The starting design was a nanobody modelled against a colicin E3-like ribonuclease domain-containing protein from Alphaproteobacteria.

Target: MSDNQETGGGTTRIRRPFPSGDVLPGFAGAQKSRAMTPRSGGGRRSRWKTQDGRIIERDYLHDTVEVYDSSGRRHLGEFDPWDGRQIGEPDPTRSVEP

Starting nanobody: QVQLVEYGGGSVQAGGYLRLSCVASGSISGITSTGWYRQAPGKERELVASISSGGYTNYADSVKGRFTISRDNAKNTVYLQMNSLKPEDTAVYYCAATDILSPKSNYWGQGTQVTVSS

Predicted starting complex, target first:
């Protein structure tokens, strides 16, 4: 039984705004880094890197973060930027430039 | 992999207090969140409180002001101080951690029974 079975269905929730500034409360030690991934509305996605080089990018549609391994080739899941809890499963079709 | 072990459950009368501990071991460097969930018979498991690696705390409305989550990084331990306990708090309490380095993102402890009698 997957730990993430409470995805989605039928619950209305009030979304917390994305954390302001350069700090992600859910990811101790993550530091703002150079943005690489284009946004559909222009500009690039805000990005952070963990101490061991994992890549964290803001998901502007959901006000969450997407986390990738240091190579950018492996999506590790979608997470709440405030509390660090997993919101979405890893998606093997997703990657980013490191 | 992460192992989580809960301590501190038991029986108390309404108005009493308990302190739960969750000790994490193994490959813990990927943990971004640790927290407490509870499940009463016939009910779904619900979040009680969580603390992020950056120190952000989150509480269920039903426990705000009564429960406090905290962390001791030197001991890899997360605590839940439960004050002003009510019969409605009776449940099995589970420690859970989110680990972004694992194929299975969440790990769970075995659970500890908390029983609050009126």
């Amino acid at each position: 039984m997957s730990d993430n079975q409470e995805t989605g269905g039928g619950t209305t929730r009030i979304r917390r705004p994305f954390p302001s500034g350069d700090v992600l409360p859910g990811f101790a030690g993550a530091q703002k880094s150079r943005a690489m991934t284009p946004r559909s509305g222009g500009g690039r996605r805000s990005r952070w890197k963990t101490q061991d080089g994992r890549i964290i990018e803001r998901d502007y549609l959901h006000d969450t973060v997407e986390v990738y391994d240091s190579s950018g080739r492996r999506h590790l899941g979608e997470f709440d930027p405030w509390d660090g809890r997993q919101i979405g499963e890893p998606d093997p079709t997703r990657s980013v430039e490191p | 992999q992460v192992q989580l072990v809960e301590y501190g459950g038991g029986s108390v009368q309404a108005g009493g207090y308990l302190r739960l501990s969750c000790v994490a071991s193994g490959s813990i460097s990927g943990i971004t969140s640790t927290g407490w969930y509870r499940q009463a018979p016939g009910k779904e498991r619900e979040l009680v409180a969580s603390i992020s690696s950056g120190g952000y705390t989150n509480y269920a409305d039903s426990v705000k002001g009564r429960f406090t989550i905290s962390r001791d990084n030197a001991k890899n331990t997360v605590y839940l101080q439960m004050n002003s306990l009510k019969p409605e708090d009776t449940a099995v309490y589970y420690c859970a951690a989110t680990d972004i380095l694992s194929p299975k993102s969440n790990y769970w402890g075995q659970g500890t029974q908390v029983t609050v009698s009126s």

All structures were computed rather than measured, as was every judgement that binding rose, fell or held steady. Residues are numbered sequentially along each chain, not by an antibody scheme.

The nanobody's CDR2 lay along a target loop, with Ser52, Ser53 and Gly54 hydrogen-bonding to the backbone between Pro25 and Ala28, while its Tyr56 reached target Arg16, Trp82 and Asp83. In CDR1, Thr32 and Ser33 bonded to the backbone of target Gly84 and Asp83, respectively, and framework Tyr37 bonded to target Arg85. CDR3 rested against target Phe27, Arg54, Phe79, Arg85 and Gln86. Each trial altered the best design so far, called the reference, and only improvements were carried forward.

## Trial 1: S53R

S53R decreased predicted affinity. Binder Ser53 had hydrogen-bonded to the backbone of target Gly26 and Ala28, and the arginine variant could not be placed reliably. A long side chain probably cannot replace a hydroxyl held so close to the target's main chain.

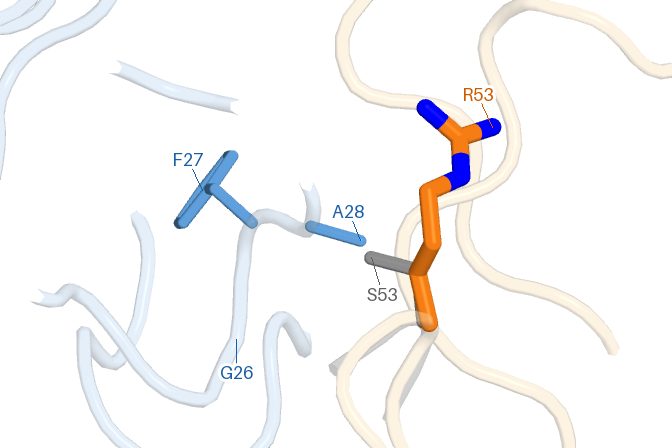
S53R laid onto the earlier pose near target Gly26 and Ala28, with the old side chain gray, the new one orange and target residues blue. Throughout, dashed lines are the polar contacts of just the one model drawn; the text counts only contacts that most of the models share.

## Trial 2: N58Q

Predicted affinity increased with N58Q, which entered the reference. Binder Asn58 had only grazed target Arg16 and Asp83, whereas glutamine hydrogen-bonded to both and rested against Asp83. The extra methylene apparently brought the same amide group within reach.

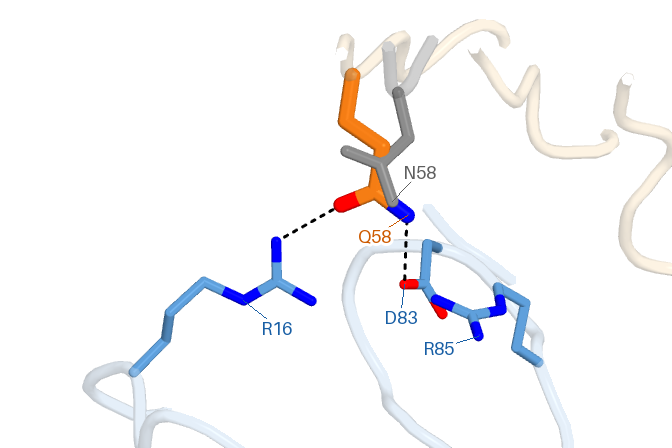
N58Q beside target Arg16, Asp83 and Arg85.

## Trial 3: G55S and L101G

Together, G55S and L101G increased predicted affinity, and both were kept. Binder position 55 only brushed target Pro25 before and after. Removing the leucine gave up most of the contact with target Arg54, and the nanobody shifted. Glycine may have let CDR3 settle differently, but this trial could not separate the substitutions.

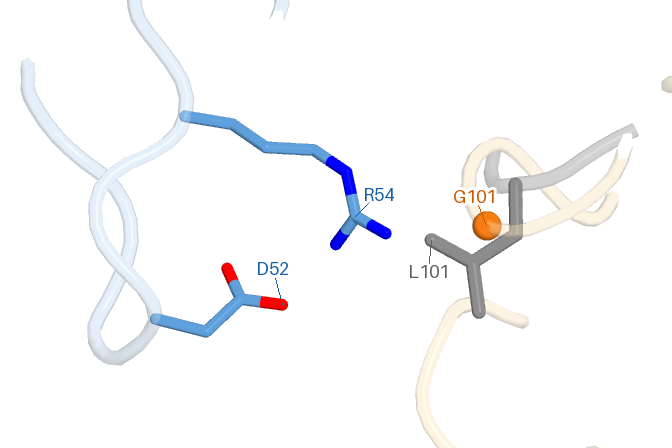
L101G near target Asp52 and Arg54.

## Trial 4: Y56F

Y56F brought an increase in predicted affinity and was retained. Losing the hydroxyl removed a hydrogen bond to target Arg16, but the ring lay against that residue and still met target Pro25, Trp82 and Asp83. Binder Ile100 also gained contact with target Phe27 and Val67. Ring packing seemed to matter more here than the hydrogen bond.

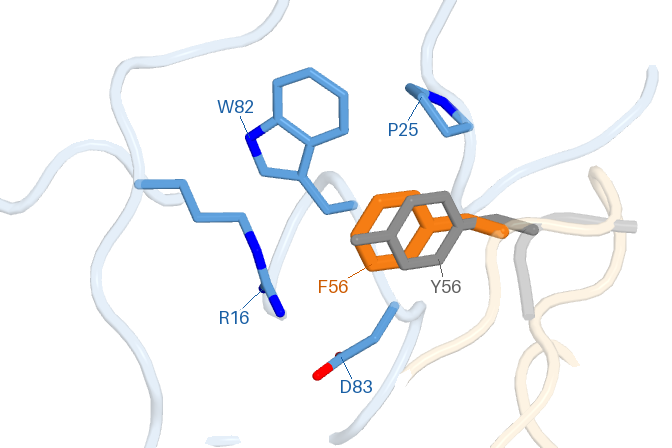
Y56F among target Arg16, Pro25, Trp82 and Asp83.

## Trial 5: S53R

Repeated on the updated reference, S53R sharply decreased predicted affinity. The serine bonded to target Gly26 and Ala28 was again lost, and no dependable placement emerged. The intervening substitutions had evidently made no room for arginine.

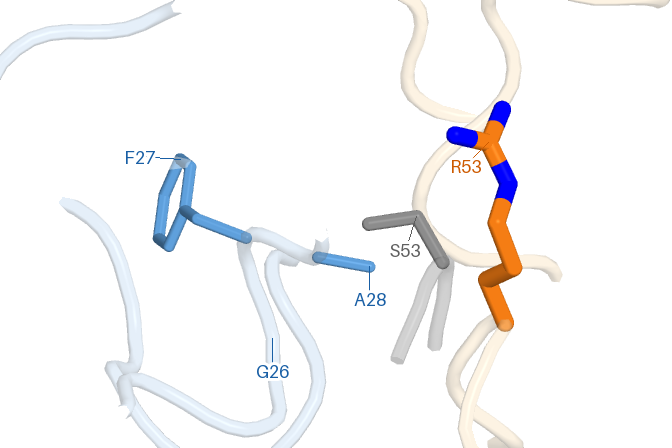
S53R beside target Gly26, Phe27 and Ala28.

## Trial 6: S33F

A large decrease in predicted affinity followed S33F. Binder Ser33 had bonded to the backbone of target Asp83 while nestling against Gly84 and Arg85. The variant's placement was uncertain, plausibly because a phenyl ring is bulky and cannot replace a hydroxyl's hydrogen bond.

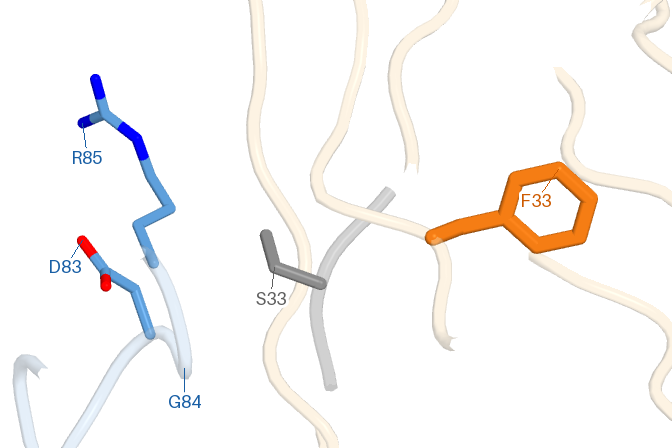
S33F laid onto the earlier pose by target Asp83, Gly84 and Arg85.

## Trial 7: I100W and S105W

Combining I100W with S105W greatly decreased predicted affinity. Binder Trp100 added target Thr50 and Ile56 to the isoleucine's contacts, and position 105 went from skimming target Gln86 to leaning on Arg85. However, binder Tyr37 lost its hydrogen bond to target Arg85, and binder Thr98 left target Phe79. The large rings may have disrupted more useful interactions than they supplied.

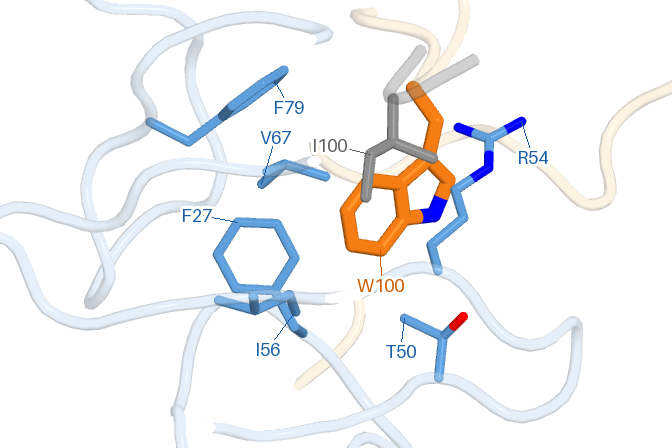
I100W among target Phe27, Thr50, Arg54, Ile56, Val67 and Phe79.

## Trial 8: S33R and S55N

With S33R and S55N, predicted affinity decreased steeply. The variant had no trustworthy modelled position. Binder Ser33 had gripped the backbone of target Asp83, whereas Ser55 had hardly met the target, so crowding by arginine is the likelier cause, though it was not isolated.

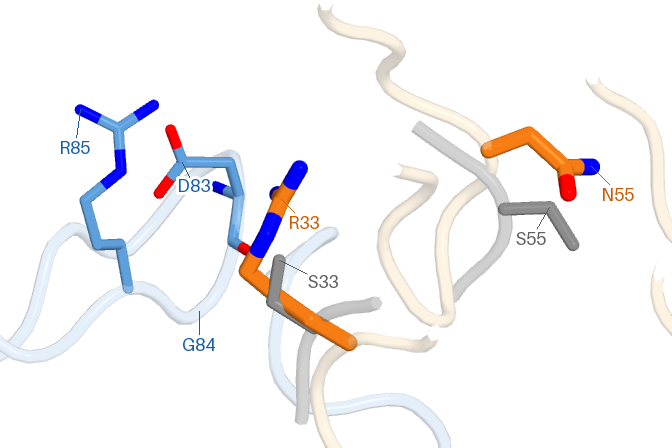
S33R and S55N with target Asp83, Gly84 and Arg85.

## Trial 9: S33P and S55V

The pair S33P and S55V produced a large decrease in predicted affinity. No convincing complex was found. Proline has neither a hydroxyl nor a backbone NH to offer target Asp83, and could distort CDR1. A contribution from valine in the CDR2 turn could not be excluded.

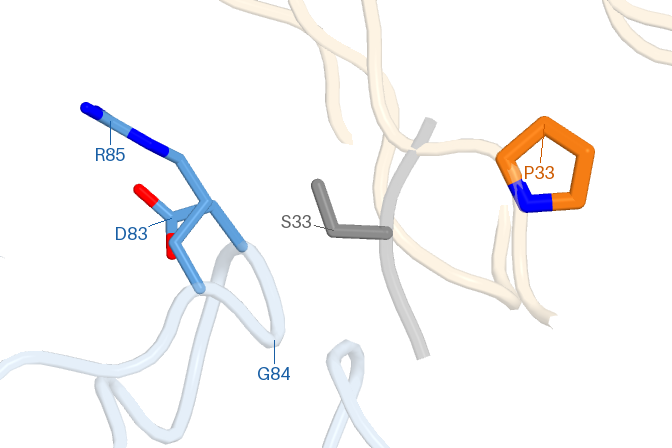
S33P laid onto the earlier pose near target Asp83, Gly84 and Arg85.

## Trial 10: S53Q

Predicted affinity decreased with S53Q. Glutamine kept a bond to the backbone of target Ala28, exchanged Gly26 for Gly29 and touched Phe27. Binder Ser52 gained a bond to the backbone of target Trp82, while binder Ile100 lost target Val67. Despite these new contacts, the shorter serine seemed to fit the loop better.

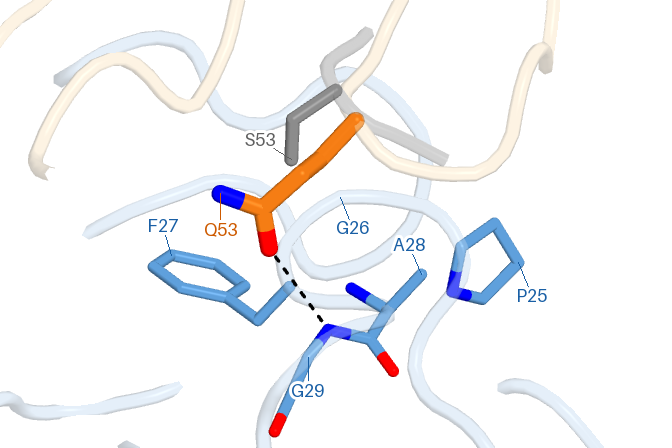
S53Q along the target loop from Pro25 to Gly29.

## Trial 11: S33N

S33N increased predicted affinity and joined the reference. Asparagine preserved the bond to the backbone of target Asp83 and the contact with Arg85, consistent with this site suiting a compact polar residue. It no longer lay against target Gly84, and binder Ile100 lost target Val67, so the contacts do not explain the gain.

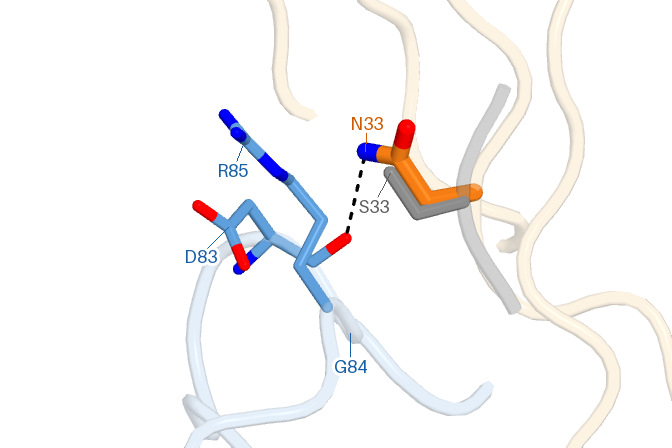
S33N beside target Asp83, Gly84 and Arg85.

## Trial 12: G101L

Restoring leucine through G101L decreased predicted affinity. Close contact with target Arg54 returned, and the nanobody shifted. This isolated position 101 and supported a benefit from glycine in trial 3, perhaps because accommodating leucine compromised the fit elsewhere.

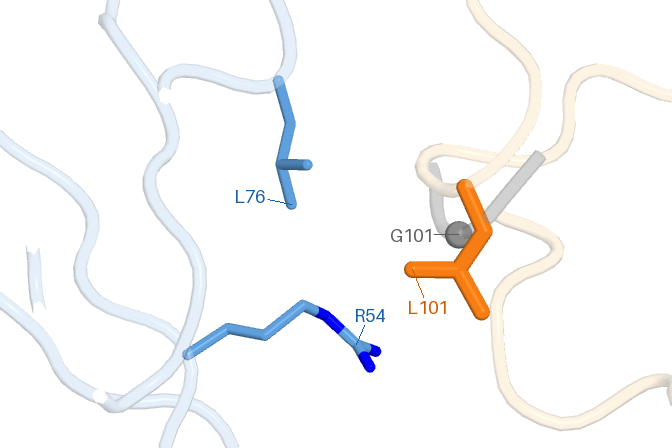
G101L near target Arg54 and Leu76.

## Trial 13: F56Y and T98E

Predicted affinity decreased greatly when F56Y accompanied T98E. Binder Phe56 had lain against target Arg16, Trp82 and Asp83, and binder Thr98 against target Arg85, but the variant's contacts were unresolved. Earlier designs had accommodated tyrosine, which casts suspicion on glutamate despite the nearby positive charge, without proving it responsible.

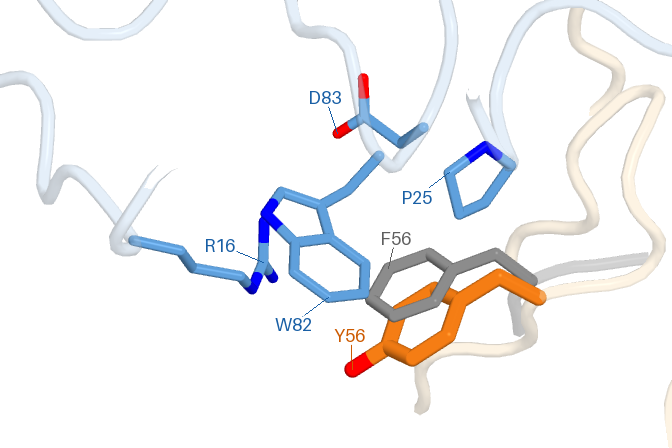
F56Y laid onto the earlier pose among target Arg16, Pro25, Trp82 and Asp83.

## Trial 14: F56H and Q58Y

F56H with Q58Y sharply decreased predicted affinity. Both replaced residues had engaged target Arg16 and Asp83, and the variant could not be seated with confidence. Histidine's smaller, more polar ring may have packed poorly, and tyrosine may have failed to reproduce glutamine's hydrogen bond to Arg16.

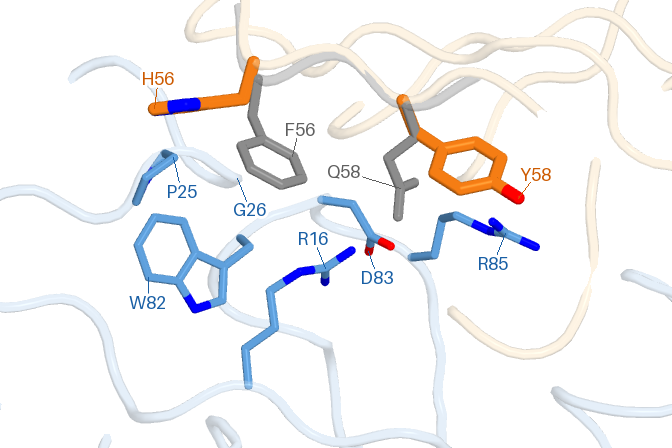
F56H and Q58Y laid onto the earlier pose near target Arg16, Trp82 and Asp83.

## Trial 15: F56H and K104R

F56H and K104R together caused a large decrease in predicted affinity. The binding arrangement was again uncertain. Binder Lys104 had only skimmed target Gln86, and arginine conserved its charge. Histidine, shared with the previous trial, was therefore the stronger suspect, although it was not tested alone.

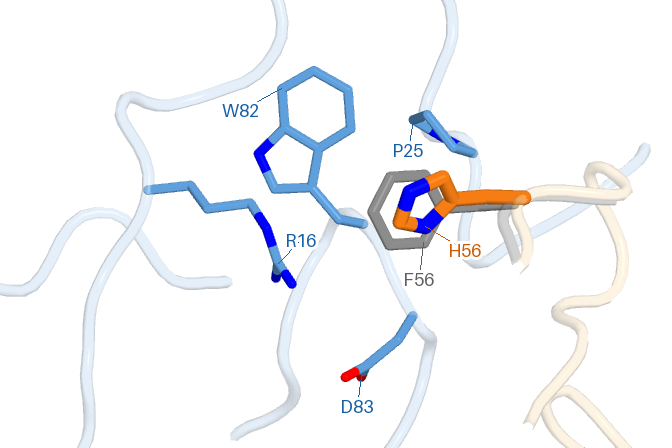
F56H laid onto the earlier pose beside target Arg16, Pro25, Trp82 and Asp83.

## Trial 16: T98I

T98I decreased predicted affinity. Both side chains rested against target Arg85, so the contacts offer no clear explanation. Threonine's small size and neutral polarity may suit this spot, which would also fit the result with glutamate.

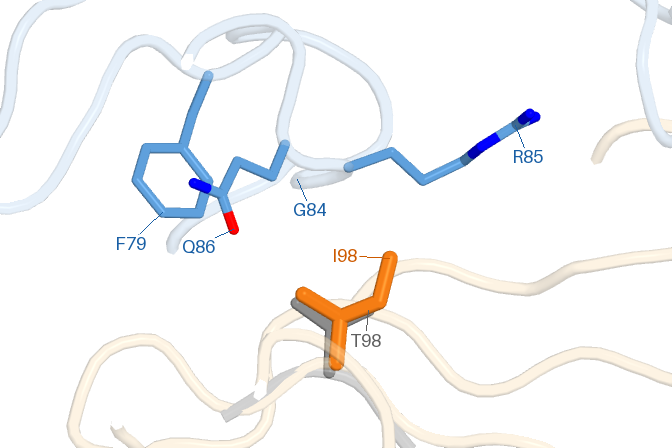
T98I near target Phe79, Gly84, Arg85 and Gln86.

## Trial 17: Q58W

After Q58W, predicted affinity decreased steeply. Binder Gln58 had bonded to target Arg16 and lain against Asp83, whereas tryptophan found no lasting partner. The nanobody shifted, and its Ile100 regained target Val67. A broad, rigid ring appeared ill suited to the charged patch that the flexible amide had reached.

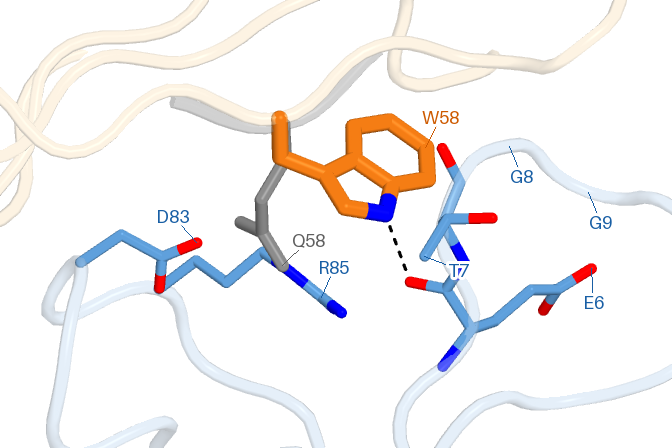
Q58W, with the old binder laid onto the new pose, near target Glu6 to Gly9, Asp83 and Arg85.

## Trial 18: G54K

G54K led to a large decrease in predicted affinity. Binder Gly54 had formed a main-chain hydrogen bond with the backbone of target Pro25, and the lysine variant had no reliable placement. Such a close approach may depend on glycine's lack of a side chain or its unusual backbone freedom.

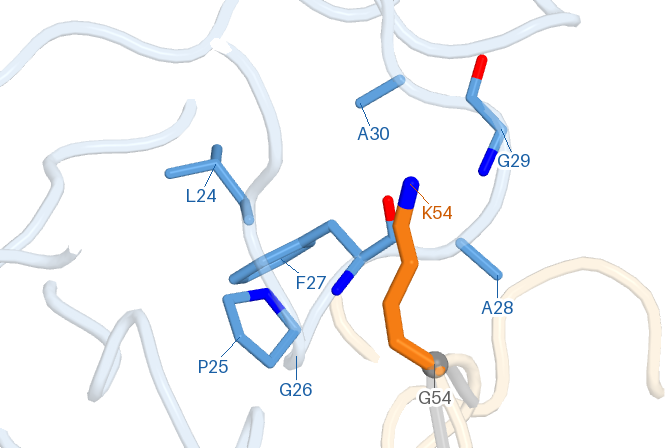
G54K laid onto the earlier pose along target Leu24 to Ala30.

## The final design

The best design was the reference established in trial 11. It carried S33N, G55S, Y56F, N58Q and L101G, with a confidently modelled interface and much higher predicted affinity than the start.

Final nanobody: QVQLVEYGGGSVQAGGYLRLSCVASGSISGITNTGWYRQAPGKERELVASISSGSFTQYADSVKGRFTISRDNAKNTVYLQMNSLKPEDTAVYYCAATDIGSPKSNYWGQGTQVTVSS

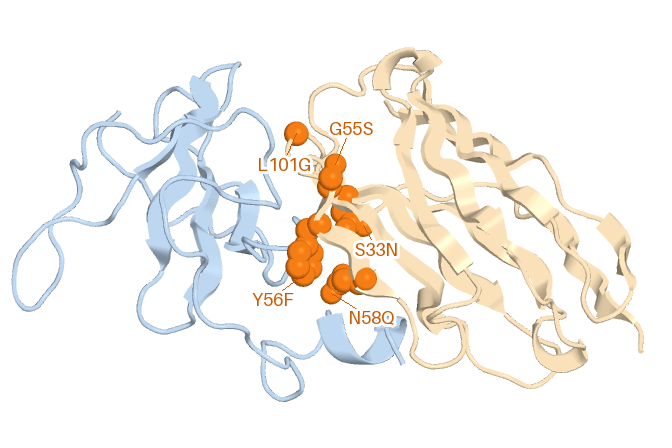
The final complex, with the target pale blue, the binder pale orange and side chains that differ from the start as orange spheres.

The predictions favored a binder that met the backbone of the target's loops with compact residues. Binder Ser52, Ser53 and Gly54 followed the target from Pro25 to Ala28, while binder Thr32 and Asn33 held target Gly84 and Asp83. Beside target Arg16 and Asp83, the preferred pairing was a plain phenyl ring at binder position 56 and glutamine's amide at 58. Binder Tyr37 and Thr98 engaged target Arg85, and the aliphatic Ile100 covered target Phe27, Arg54 and Phe79. Glycine was favored over leucine at binder position 101, while the value of Ser55 was never isolated.

The predictions argued against long or bulky side chains at binder positions 33, 53 and 54, tryptophan at 58 and isoleucine at 98. Paired substitutions cast less certain doubt on proline at 33, histidine at 56, tyrosine at 58, glutamate at 98 and tryptophans at 100 and 105. Overall, they favored preserving the close, hydrogen-bonded fit to the target's loops over adding bulk to gain contact.